Antibody recognition of an actinomycete oxidoreductase domain

The target is an oxidoreductase molybdopterin binding domain-containing protein from Actinomycetes, and the sequence considered here may be a single domain of it.

Target sequence: MALLGDLARPTRLTVTALRAWPERDMDVSFECATSGVQRHRFRGPLLYDVLVAAGPAFGPAGRRDRLRFLITVTGLDGHLALLSWAEIDPDFCGAPVLLATWADGAPLDGPGPQLVVPQDRCGARHISGISAVRVAAHLPAPAG

The binder is an antibody Fv, which starts as: VH: QITLKESGPTLVKPTQTLTLTCTFSGFSLDTFFVFLSWIRQPPGKALEWLASILKKDYKDYNPSLKSRLTVTKDTSKNQVVLTMTNMDPVDTATYYCARLDSTAFDYWGQGTLVTVSS VL: DIQMTQSPSSLSTSVGDRVTITCRASQDIYNRLAWYQQKPGKAPKLLIYDADKLQSGVASRFSGSGSGTDFTFTISSLQPEDVATYFCQQSLLDPLTFGQGTKLEIK

Predicted starting complex, target first:
């Protein structure tokens, strides 16, 4: 999994490397259009904790600069989801989004990390086999 | 000042176990993004990544060699030890320890040539 | 595993010439590509990381470009001390893999 964008430490992290962060266990339910209601137990670090360690290049204006940042999560199969930085930041929404390293007691070393978005009713943002996570400022449209 | 140095035997017989030690200084492995790795290079051939040791003694191994490899860390001595079982003449190579800083190997030991022959 | 294929396998050129070496990954690796120089009997030396970023202490005549699957390494003006073998390396997925190398010589 590549960490990309406006980071002091652009990097790659394996599932094994992700286990070095404090991990949470969560029971999560969501609706999948192809499989109906899914119930799973996930374990992994908070996305927030991993991304903060990589040093997002926020500007000097504090909280206001963080409002303009987006997180793009891409799977190896090309699925893509967006999160706002504020959605996962404890100063704002603080949603406990995970980068799962285990699902239902099975390690994800082979398939790759999975995004877990426990606040969502729909499962579409639970990206499997994450290949990249990009953190970048979304600039406002130019004056005009 | 970052340094890495490999030490261990230079000659090993087939079927024996190779044990190599990397002694390092000037950086900590108690980070999320800096790892110590073992890499080998057979004479005249490409480099091959063997293993990395991570924070909290987690390890990543090359899947093709995983059954033969063990990496351990002694934090009190700033040493990382590679053990490779059932050595064969095709394992003849220069063995390096190197620092993986995020996405690249930025510091390397001088390497040690290990010859596997009877 | 991600295969890294370099071209050419060897190159002979003159001092002052521009040198170009290419590396192709068997799948999208974003910008997770490094370039190394290795002289005989020596350990590799990191030159370029993340496709286009120059390592500290490395001469500005070395550069890299590309993303995805196709990457280029350039020496803008070859110097006598640049005689070496050059390798690319992908850092996206384990096992970390290296190109077979390009041997650079002076005519």
């Amino acid at each position: 999994m590549a960490l990309l964008g406006d980071l002091a430490r652009p990097t790659r992290l394996t599932v094994t490397a992700l286990r070095a962060w404090p991990e949470r266990d969560m029971d999560v339910s969501f609706e999948c259009a192809t499989s109906g209601v899914q119930r799973h137990r996930f374990r992994g670090p908070l996305l927030y904790d991993v991304l903060v360690a990589a040093g997002p290049a926020f500007g000097p204006a504090g909280r206001r600069d963080r409002l303009r940042f987006l997180i793009t999560v891409t799977g190896l199969d090309g699925h893509l989801a967006l999160l706002s930085w504020a959605e996962i930041d404890p100063d704002f929404c603080g949603a406990p989004v995970l980068l799962a390293t285990w699902a239902d007691g099975a390690p994800l070393d082979g398939p790759g990390p999975q995004l877990v978005v426990p606040q969502d009713r729909c499962g579409a943002r639970h990206i499997s086999g994450i290949s990249a996570v990009r953190v970048a400022a979304h600039l406002p449209a130019p004056a005009g | 000042q970052i340094t890495l140095k490999e030490s261990g035997p230079t000659l090993v017989k087939p079927t024996q176990t190779l044990t190599l030690t990397c002694t390092f200084s000037g950086f900590s492995l108690d980070t999320f993004f800096v790892f110590l790795s073992w890499i080998r290079q057979p004479p005249g051939k490409a480099l091959e990544w063997l293993a990395s040791i991570l924070k909290k003694d987690y390890k990543d191994y090359n899947p093709s060699l995983k059954s033969r490899l063990t990496v351990t860390k002694d934090t009190s001595k700033n040493q990382v030890v590679l053990t490779m079982t059932n050595m064969d003449p095709v394992d003849t190579a220069t063995y390096y320890c190197a620092r993986l800083d995020s996405t690249a190997f930025d510091y390397w030991g001088q390497g040690t040539l290990v010859t596997v022959s009877s | 595993d991600i295969q890294m294929t370099q071209s050419p396998s060897s190159l002979s050129t003159s001092v002052g010439d521009r040198v170009t070496i290419t590396c192709r990954a068997s799948q999208d690796i974003y910008n997770r590509l490094a370039w190394y120089q290795q002289k005989p009997g020596k350990a590799p030396k990191l030159l370029i990381y993340d496709a286009d970023k120059l390592q500290s202490g490395v001469a500005s005549r070395f550069s890299g470009s590309g993303s995805g699957t196709d990457f280029t390494f350039t020496i803008s003006s070859l110097q006598p001390e640049d005689v070496a073998t050059y390798f690319c390396q992908q850092s996206l997925l384990d096992p970390l893999t290296f190109g077979q190398g390009t041997k650079l010589e002076i005519k």

The site follows the target from Arg9 and Pro10 in a loop, through a strand spanning Thr11 to Thr14, to a helix bearing Thr16, Ala17, Arg19 and Ala20, with Trp21 just beyond. The N-terminal strand, Ala53, Ala54, Ser131 and Ala132 also contribute. Antibody residues carry the prefix H: or L: for the heavy or light chain, and target residues have no prefix. Numbering is sequential along each chain and follows no antibody convention.

All structures and binding outcomes here come from prediction, and none from measurement. Each design is made from, and compared with, the best so far, called the working design.

Design 1. If the starting antibody is given H:F32L + H:Y58E + H:D60S, it is predicted to bind far less strongly. Beforehand, H:Phe32 rests against Ala20 and Trp21, H:Tyr58 covers Thr16, Arg19 and Ala20, and H:Asp60 hydrogen-bonds to Thr14 and Thr16. The variant cannot be placed reliably on the target, so its contacts are unknown. Removing aromatic surface and a hydrogen-bonding carboxylate together plausibly loosens the hold around the helix, but no one mutation can be blamed. The starting design is kept.

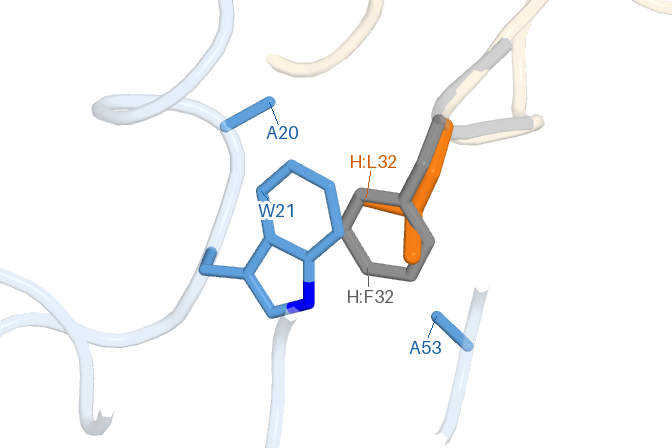
H:F32L is shown near Ala20, Trp21 and Ala53, with the old side chain in gray, the new one in orange and target residues in blue. In every panel, a dashed line is a polar contact in that particular model; a bond that most other predictions lack is treated as absent in the text.

Design 2. It seems from the prediction that H:S102Q, placed in the working design, is highly unfavorable to binding. H:Ser102, in CDR-H3, lies against Thr11, whereas the glutamine variant has no dependable bound arrangement. The longer side chain may be hard to accommodate among the present neighbors, although the contacts do not establish this. The working design is unchanged.

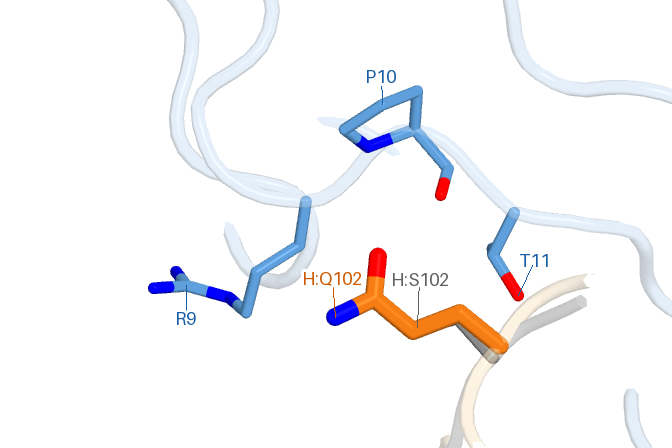
H:S102Q is shown with target residues Arg9, Pro10 and Thr11.

Design 3. According to the structural model, L:D50S greatly decreases binding to the target. L:Asp50, in CDR-L2, only grazes Pro10, and the position of the mutated antibody is uncertain. Serine removes a negative charge and shortens the side chain, but so faint a contact does not explain so large a loss. Aspartate stays.

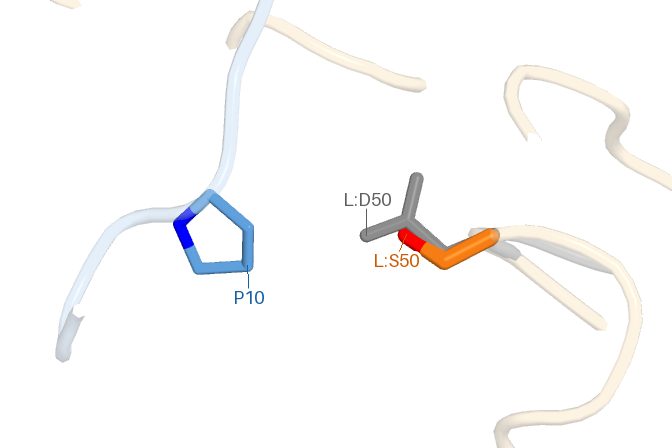
L:D50S is shown beside Pro10, with the variant laid onto the earlier design's pose.

Design 4. The L:L96Y variant is expected to bind the target far less tightly than the working design. L:Leu96, in CDR-L3, sits against Arg12, and with tyrosine there is no trustworthy model of the complex. One possible reading is that a rigid, bulkier ring crowds the space around this arginine. Leucine is retained.

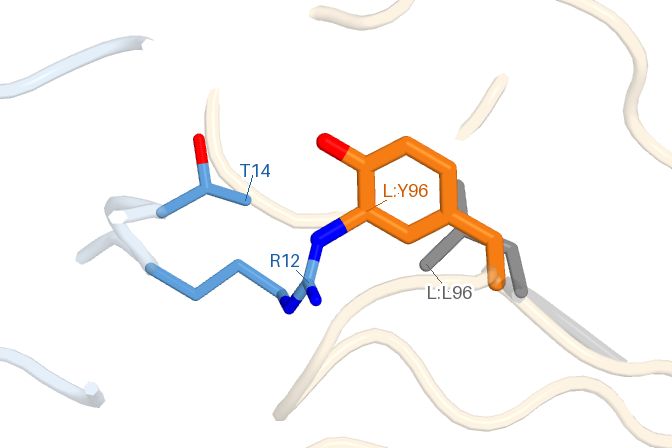
L:L96Y is shown with target residues Arg12 and Thr14.

Design 5. Carrying H:K55V + H:D60N + H:T103M, the modelled complex appears much less stable than that of the working design. The original residues meet different parts of the site: H:Lys55 touches Ala20, H:Asp60 bonds to Thr14 and Thr16, and H:Thr103 touches Thr11. Valine adds branching near the backbone, asparagine turns a charged acceptor into a neutral amide, and methionine needs more room than threonine. Any of these could matter, and the variant yields no reliable geometry to inspect. None is carried forward.

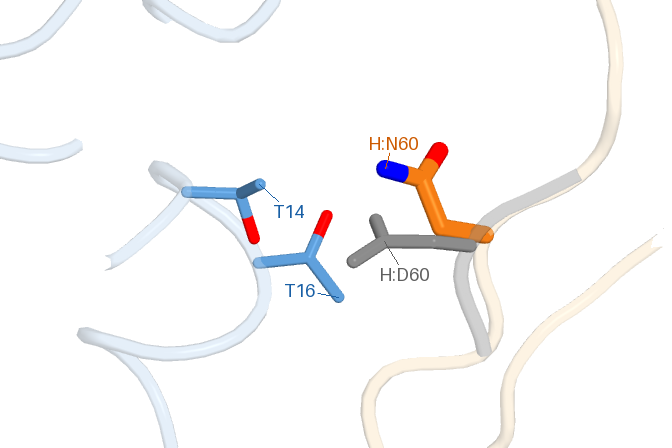
H:D60N is shown near Thr14 and Thr16, with the variant superimposed on the earlier design's pose.

Design 6. If the antibody is mutated by H:Y58L, it is predicted to bind far more strongly. In CDR-H2, H:Leu58 lies against Thr16, Arg19 and Ala20, just as the tyrosine does. Since the partners are the same, the gain presumably comes from the quality of the fit. A branched aliphatic side chain may settle more comfortably than a flat phenol ring among the methyl and methylene groups of this helix. This variant becomes the working design.

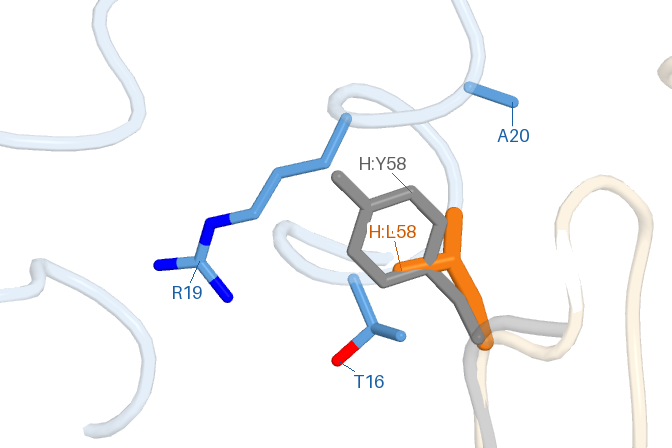
H:Y58L is shown with target residues Thr16, Arg19 and Ala20.

Design 7. In the computed complex, L:R32L seems favorable to binding. L:Arg32, in CDR-L1, contacts Ala2 and Thr11 and hydrogen-bonds to the backbone of Leu3 and Thr11. Leucine gives up those bonds, keeps Ala2 and reaches Arg12, while L:Leu92 loses its contact with Ala2. Nonpolar packing, with less positive charge near Arg12, may be worth more than hydrogen bonds that require stripping water from a charged group. The mutation joins the working design.

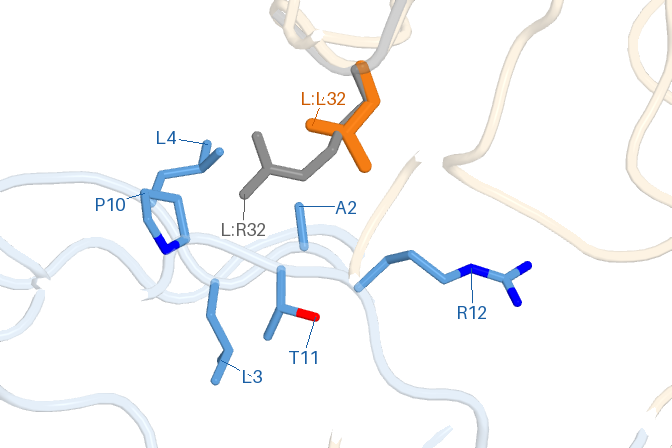
L:R32L is shown among Ala2, Leu3, Leu4, Pro10, Thr11 and Arg12.

Design 8. According to the model, H:K55G sharply decreases binding. H:Lys55 leans on Ala20, whereas glycine makes no lasting contact. The effect spreads, as H:Lys56 also leaves Ala20 and H:Phe33 parts from Ala54. Glycine both removes a side chain and frees the backbone, so CDR-H2 may hold its shape less well against the helix. Lysine is kept.

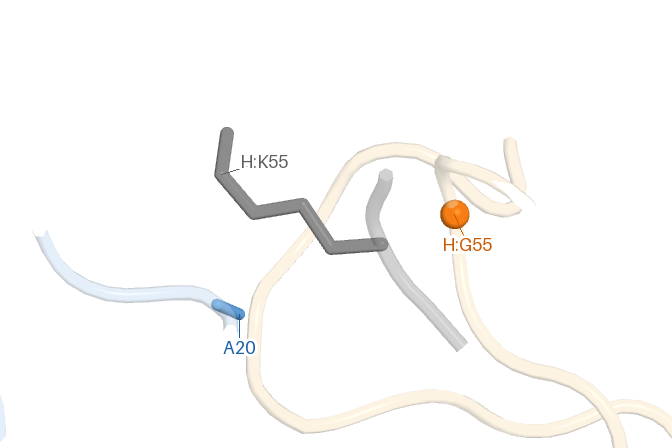
H:K55G is shown beside target residue Ala20.

Design 9. The H:F35E + H:D101I + H:S102Q variant should, by prediction, bind more tightly than the working design. H:Phe35 only brushes Ala17, but H:Glu35 forms a salt bridge with Arg12. Where H:Ser102 simply touches Thr11, H:Gln102 lies against Arg9 and Thr11 and hydrogen-bonds to the backbone of Pro10, while its own backbone bonds to Thr11 and to the backbone of Arg12. H:Asp101, paired with Arg9 in the starting design, has no persistent contact by this stage, and neither does isoleucine. Elsewhere, H:Leu100 gains Arg12, L:Leu92 gains Met1 and Ala2, and H:Asp60 loses its packing against Thr14 but keeps the hydrogen bond. The contrast with design 2 suggests that the effect of glutamine depends on its surroundings, whether the accompanying mutations or those adopted earlier. The credit cannot be divided, and all three are carried forward.

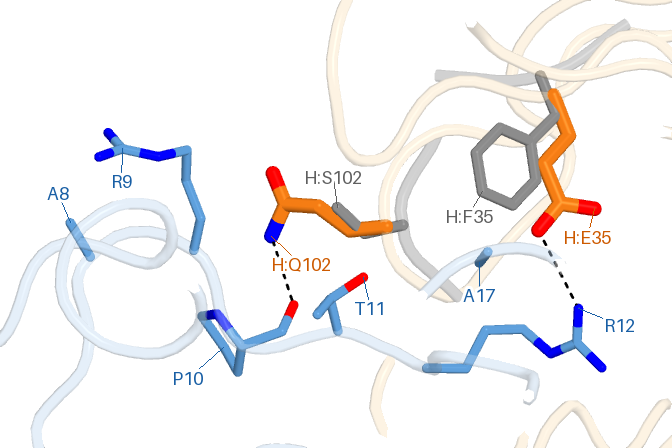
H:S102Q and H:F35E are shown with Ala8, Arg9, Pro10, Thr11, Arg12 and Ala17.

Design 10. Carrying H:F32V, the predicted complex appears about as stable as that of the working design. Phenylalanine meets Ala20 and Trp21, and valine keeps only Trp21, while H:Lys56 gains a hydrogen bond to the backbone of Arg19. Either the lost contact matters little or the new bond offsets it. With no clear advantage to valine, phenylalanine remains.

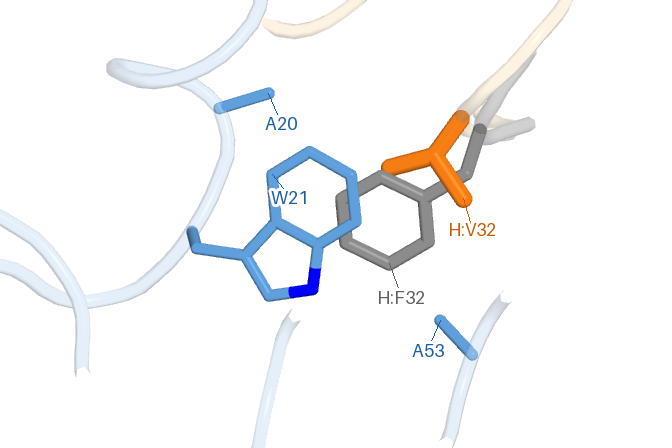
H:F32V is shown with target residues Ala20, Trp21 and Ala53.

Design 11. If the antibody is given L:L93I, it is expected to bind about as strongly as before. Both leucine and isoleucine merely skim Arg12 and Leu76. Moving the branch point of a hydrophobic side chain probably counts for little at so loose a contact. The working design keeps leucine.

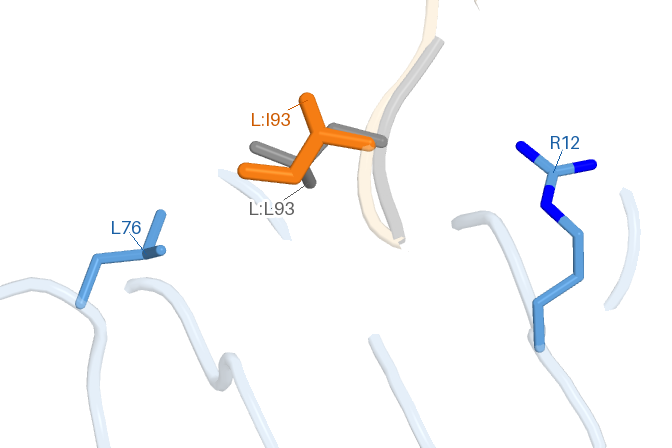
L:L93I is shown near target residues Arg12 and Leu76.

Design 12. It seems that H:L58V, placed in the working design, is unfavorable to predicted binding. Valine still meets Thr16 and Ala20 but, being a carbon shorter than leucine, no longer reaches Arg19. Taken with design 6, this suggests that both reach and shape matter: tyrosine spans the patch, valine is aliphatic, and leucine combines these properties. The mutation is set aside.

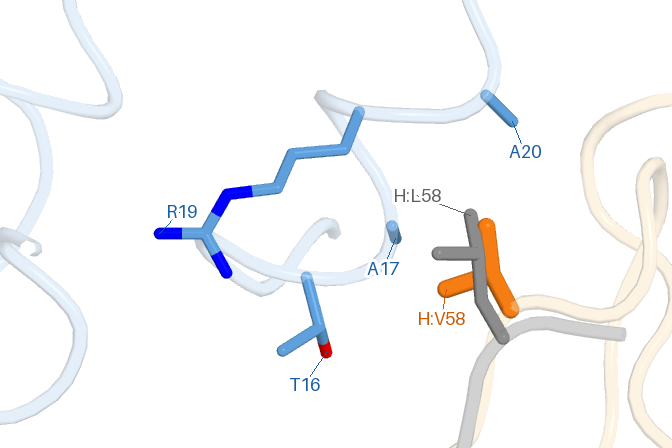
H:L58V is shown with Thr16, Ala17, Arg19 and Ala20.

Design 13. According to the structural model, H:L58V + H:D60S + L:S91G greatly decreases binding. Valine again falls short of Arg19. H:Ser60 loses the hydrogen bonds to Thr14 and Thr16, and L:Gly91 scarcely meets Arg12, to which the backbone of L:Ser91 is bonded. Contacts also lapse between H:Phe33 and Arg9, H:Lys55 and Ala20, and H:Leu100 and Arg12, although L:Tyr30 gains Ala2. Any relief from removing the charge of H:Asp60 near Asp109 appears to be outweighed. The loss exceeds that for H:L58V alone, implicating one or both of the other mutations. None is adopted.

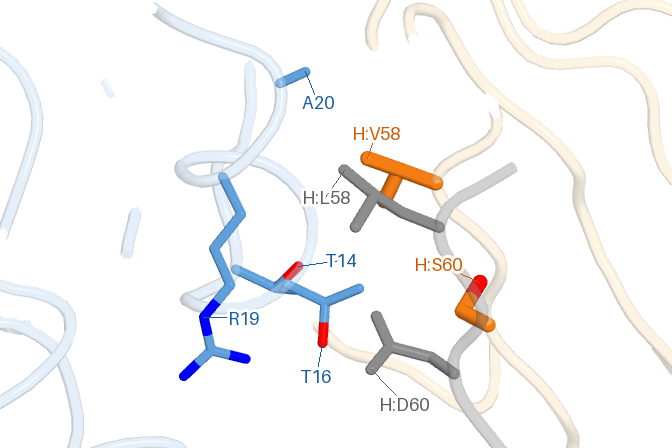
H:L58V and H:D60S are shown with Thr14, Thr16, Arg19 and Ala20.

Design 14. The L:L32Y variant is predicted to bind less tightly than the working design. Tyrosine keeps Ala2 and Arg12, adds Leu4 and Thr11, and restores the hydrogen bonds to the backbone of Leu3 and Thr11 seen with arginine. However, H:Leu100 loses Arg12, H:Gln102 loses its main-chain bond to that residue, and L:Tyr30 trades packing against Ser131 for Ala2. The larger ring seems to win its own contacts at the expense of other residues. Leucine stays.

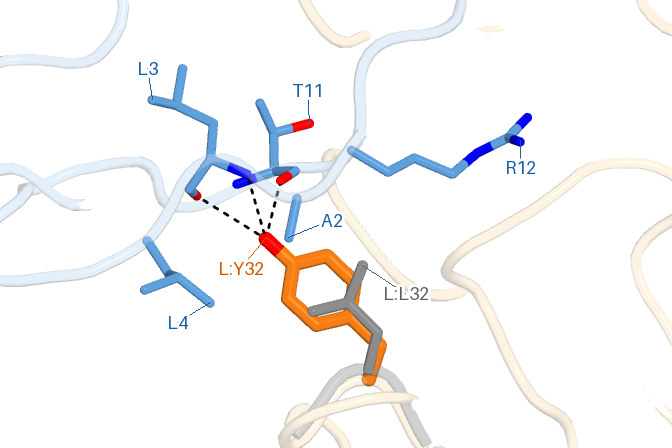
L:L32Y is shown among Ala2, Leu3, Leu4, Thr11 and Arg12.

Design 15. Carrying H:F32K + H:Q102G + L:L93S, the computed complex appears less stable than that of the working design. H:Lys32 keeps Trp21 but not Ala20, and L:Ser93 grazes Arg12 without reaching Leu76. Of the glutamine's network, H:Gly102 retains only the bond from its backbone to Thr11. H:Phe33 also loses Arg9, and Arg12 loses both the packing of H:Leu100 and the hydrogen bond from L:Ser91. Glycine is a reasonable suspect, since the other positions tolerate change in designs 10 and 11, but those substitutions are milder and the cause is not isolated. The working design is unchanged.

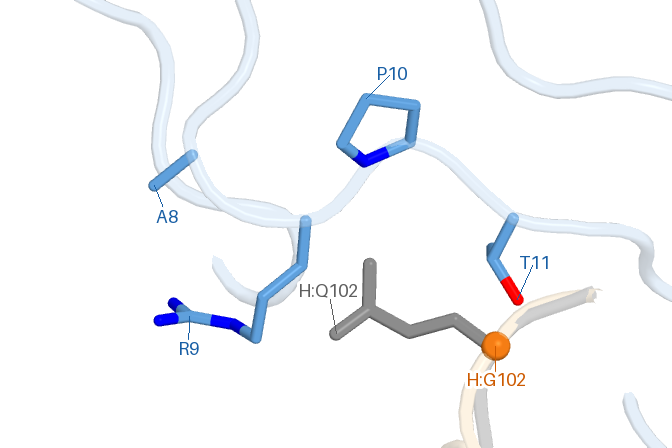
H:Q102G is shown with Ala8, Arg9, Pro10 and Thr11.

The best overall is design 9, which carries H:F35E + H:Y58L + H:D101I + H:S102Q + L:R32L relative to the start. It is predicted to bind far more strongly than the starting antibody, and its interface is modelled with confidence.

Final sequence: VH: QITLKESGPTLVKPTQTLTLTCTFSGFSLDTFFVELSWIRQPPGKALEWLASILKKDLKDYNPSLKSRLTVTKDTSKNQVVLTMTNMDPVDTATYYCARLIQTAFDYWGQGTLVTVSS VL: DIQMTQSPSSLSTSVGDRVTITCRASQDIYNLLAWYQQKPGKAPKLLIYDADKLQSGVASRFSGSGSGTDFTFTISSLQPEDVATYFCQQSLLDPLTFGQGTKLEIK

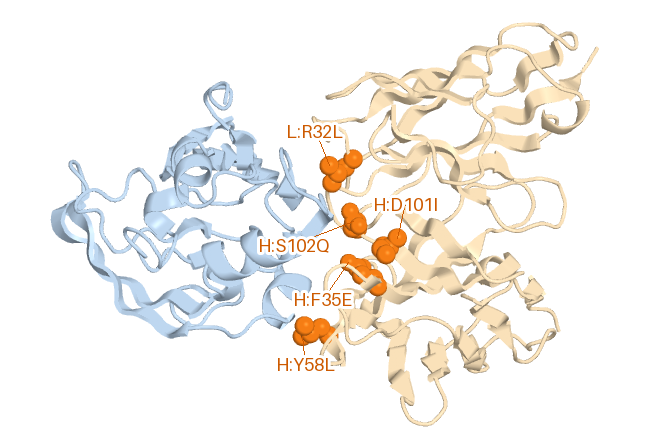
The whole final complex is shown with the target in pale blue, the binder in pale orange and the side chains that differ from the start as orange spheres.

The predictions favor a binder that surrounds Arg12 with both charge and nonpolar surface. H:Glu35 and L:Asp94 supply salt bridges, the backbone of L:Ser91 adds a hydrogen bond, and H:Leu100, L:Leu32 and L:Leu96 provide packing. H:Gln102 engages the adjoining main chain, although it is favored only in combination with other mutations.

At the helix, the preference is for leucine at H:58, long enough to reach Arg19, while the best designs retain H:Lys55 against Ala20 and H:Asp60 as an acceptor for Thr14 and Thr16. The aromatic residues H:Phe33 and L:Tyr30 cover further surface but are never varied. There is some latitude for valine at H:32 and isoleucine at L:93.

The models disfavor tyrosine in place of leucine at H:58, L:32 and L:96, as well as valine at H:58, glycine at H:55 and serine at L:50. On this surface, they tend to reward a side chain that fits and preserves the contacts around it over one that simply touches more of the target.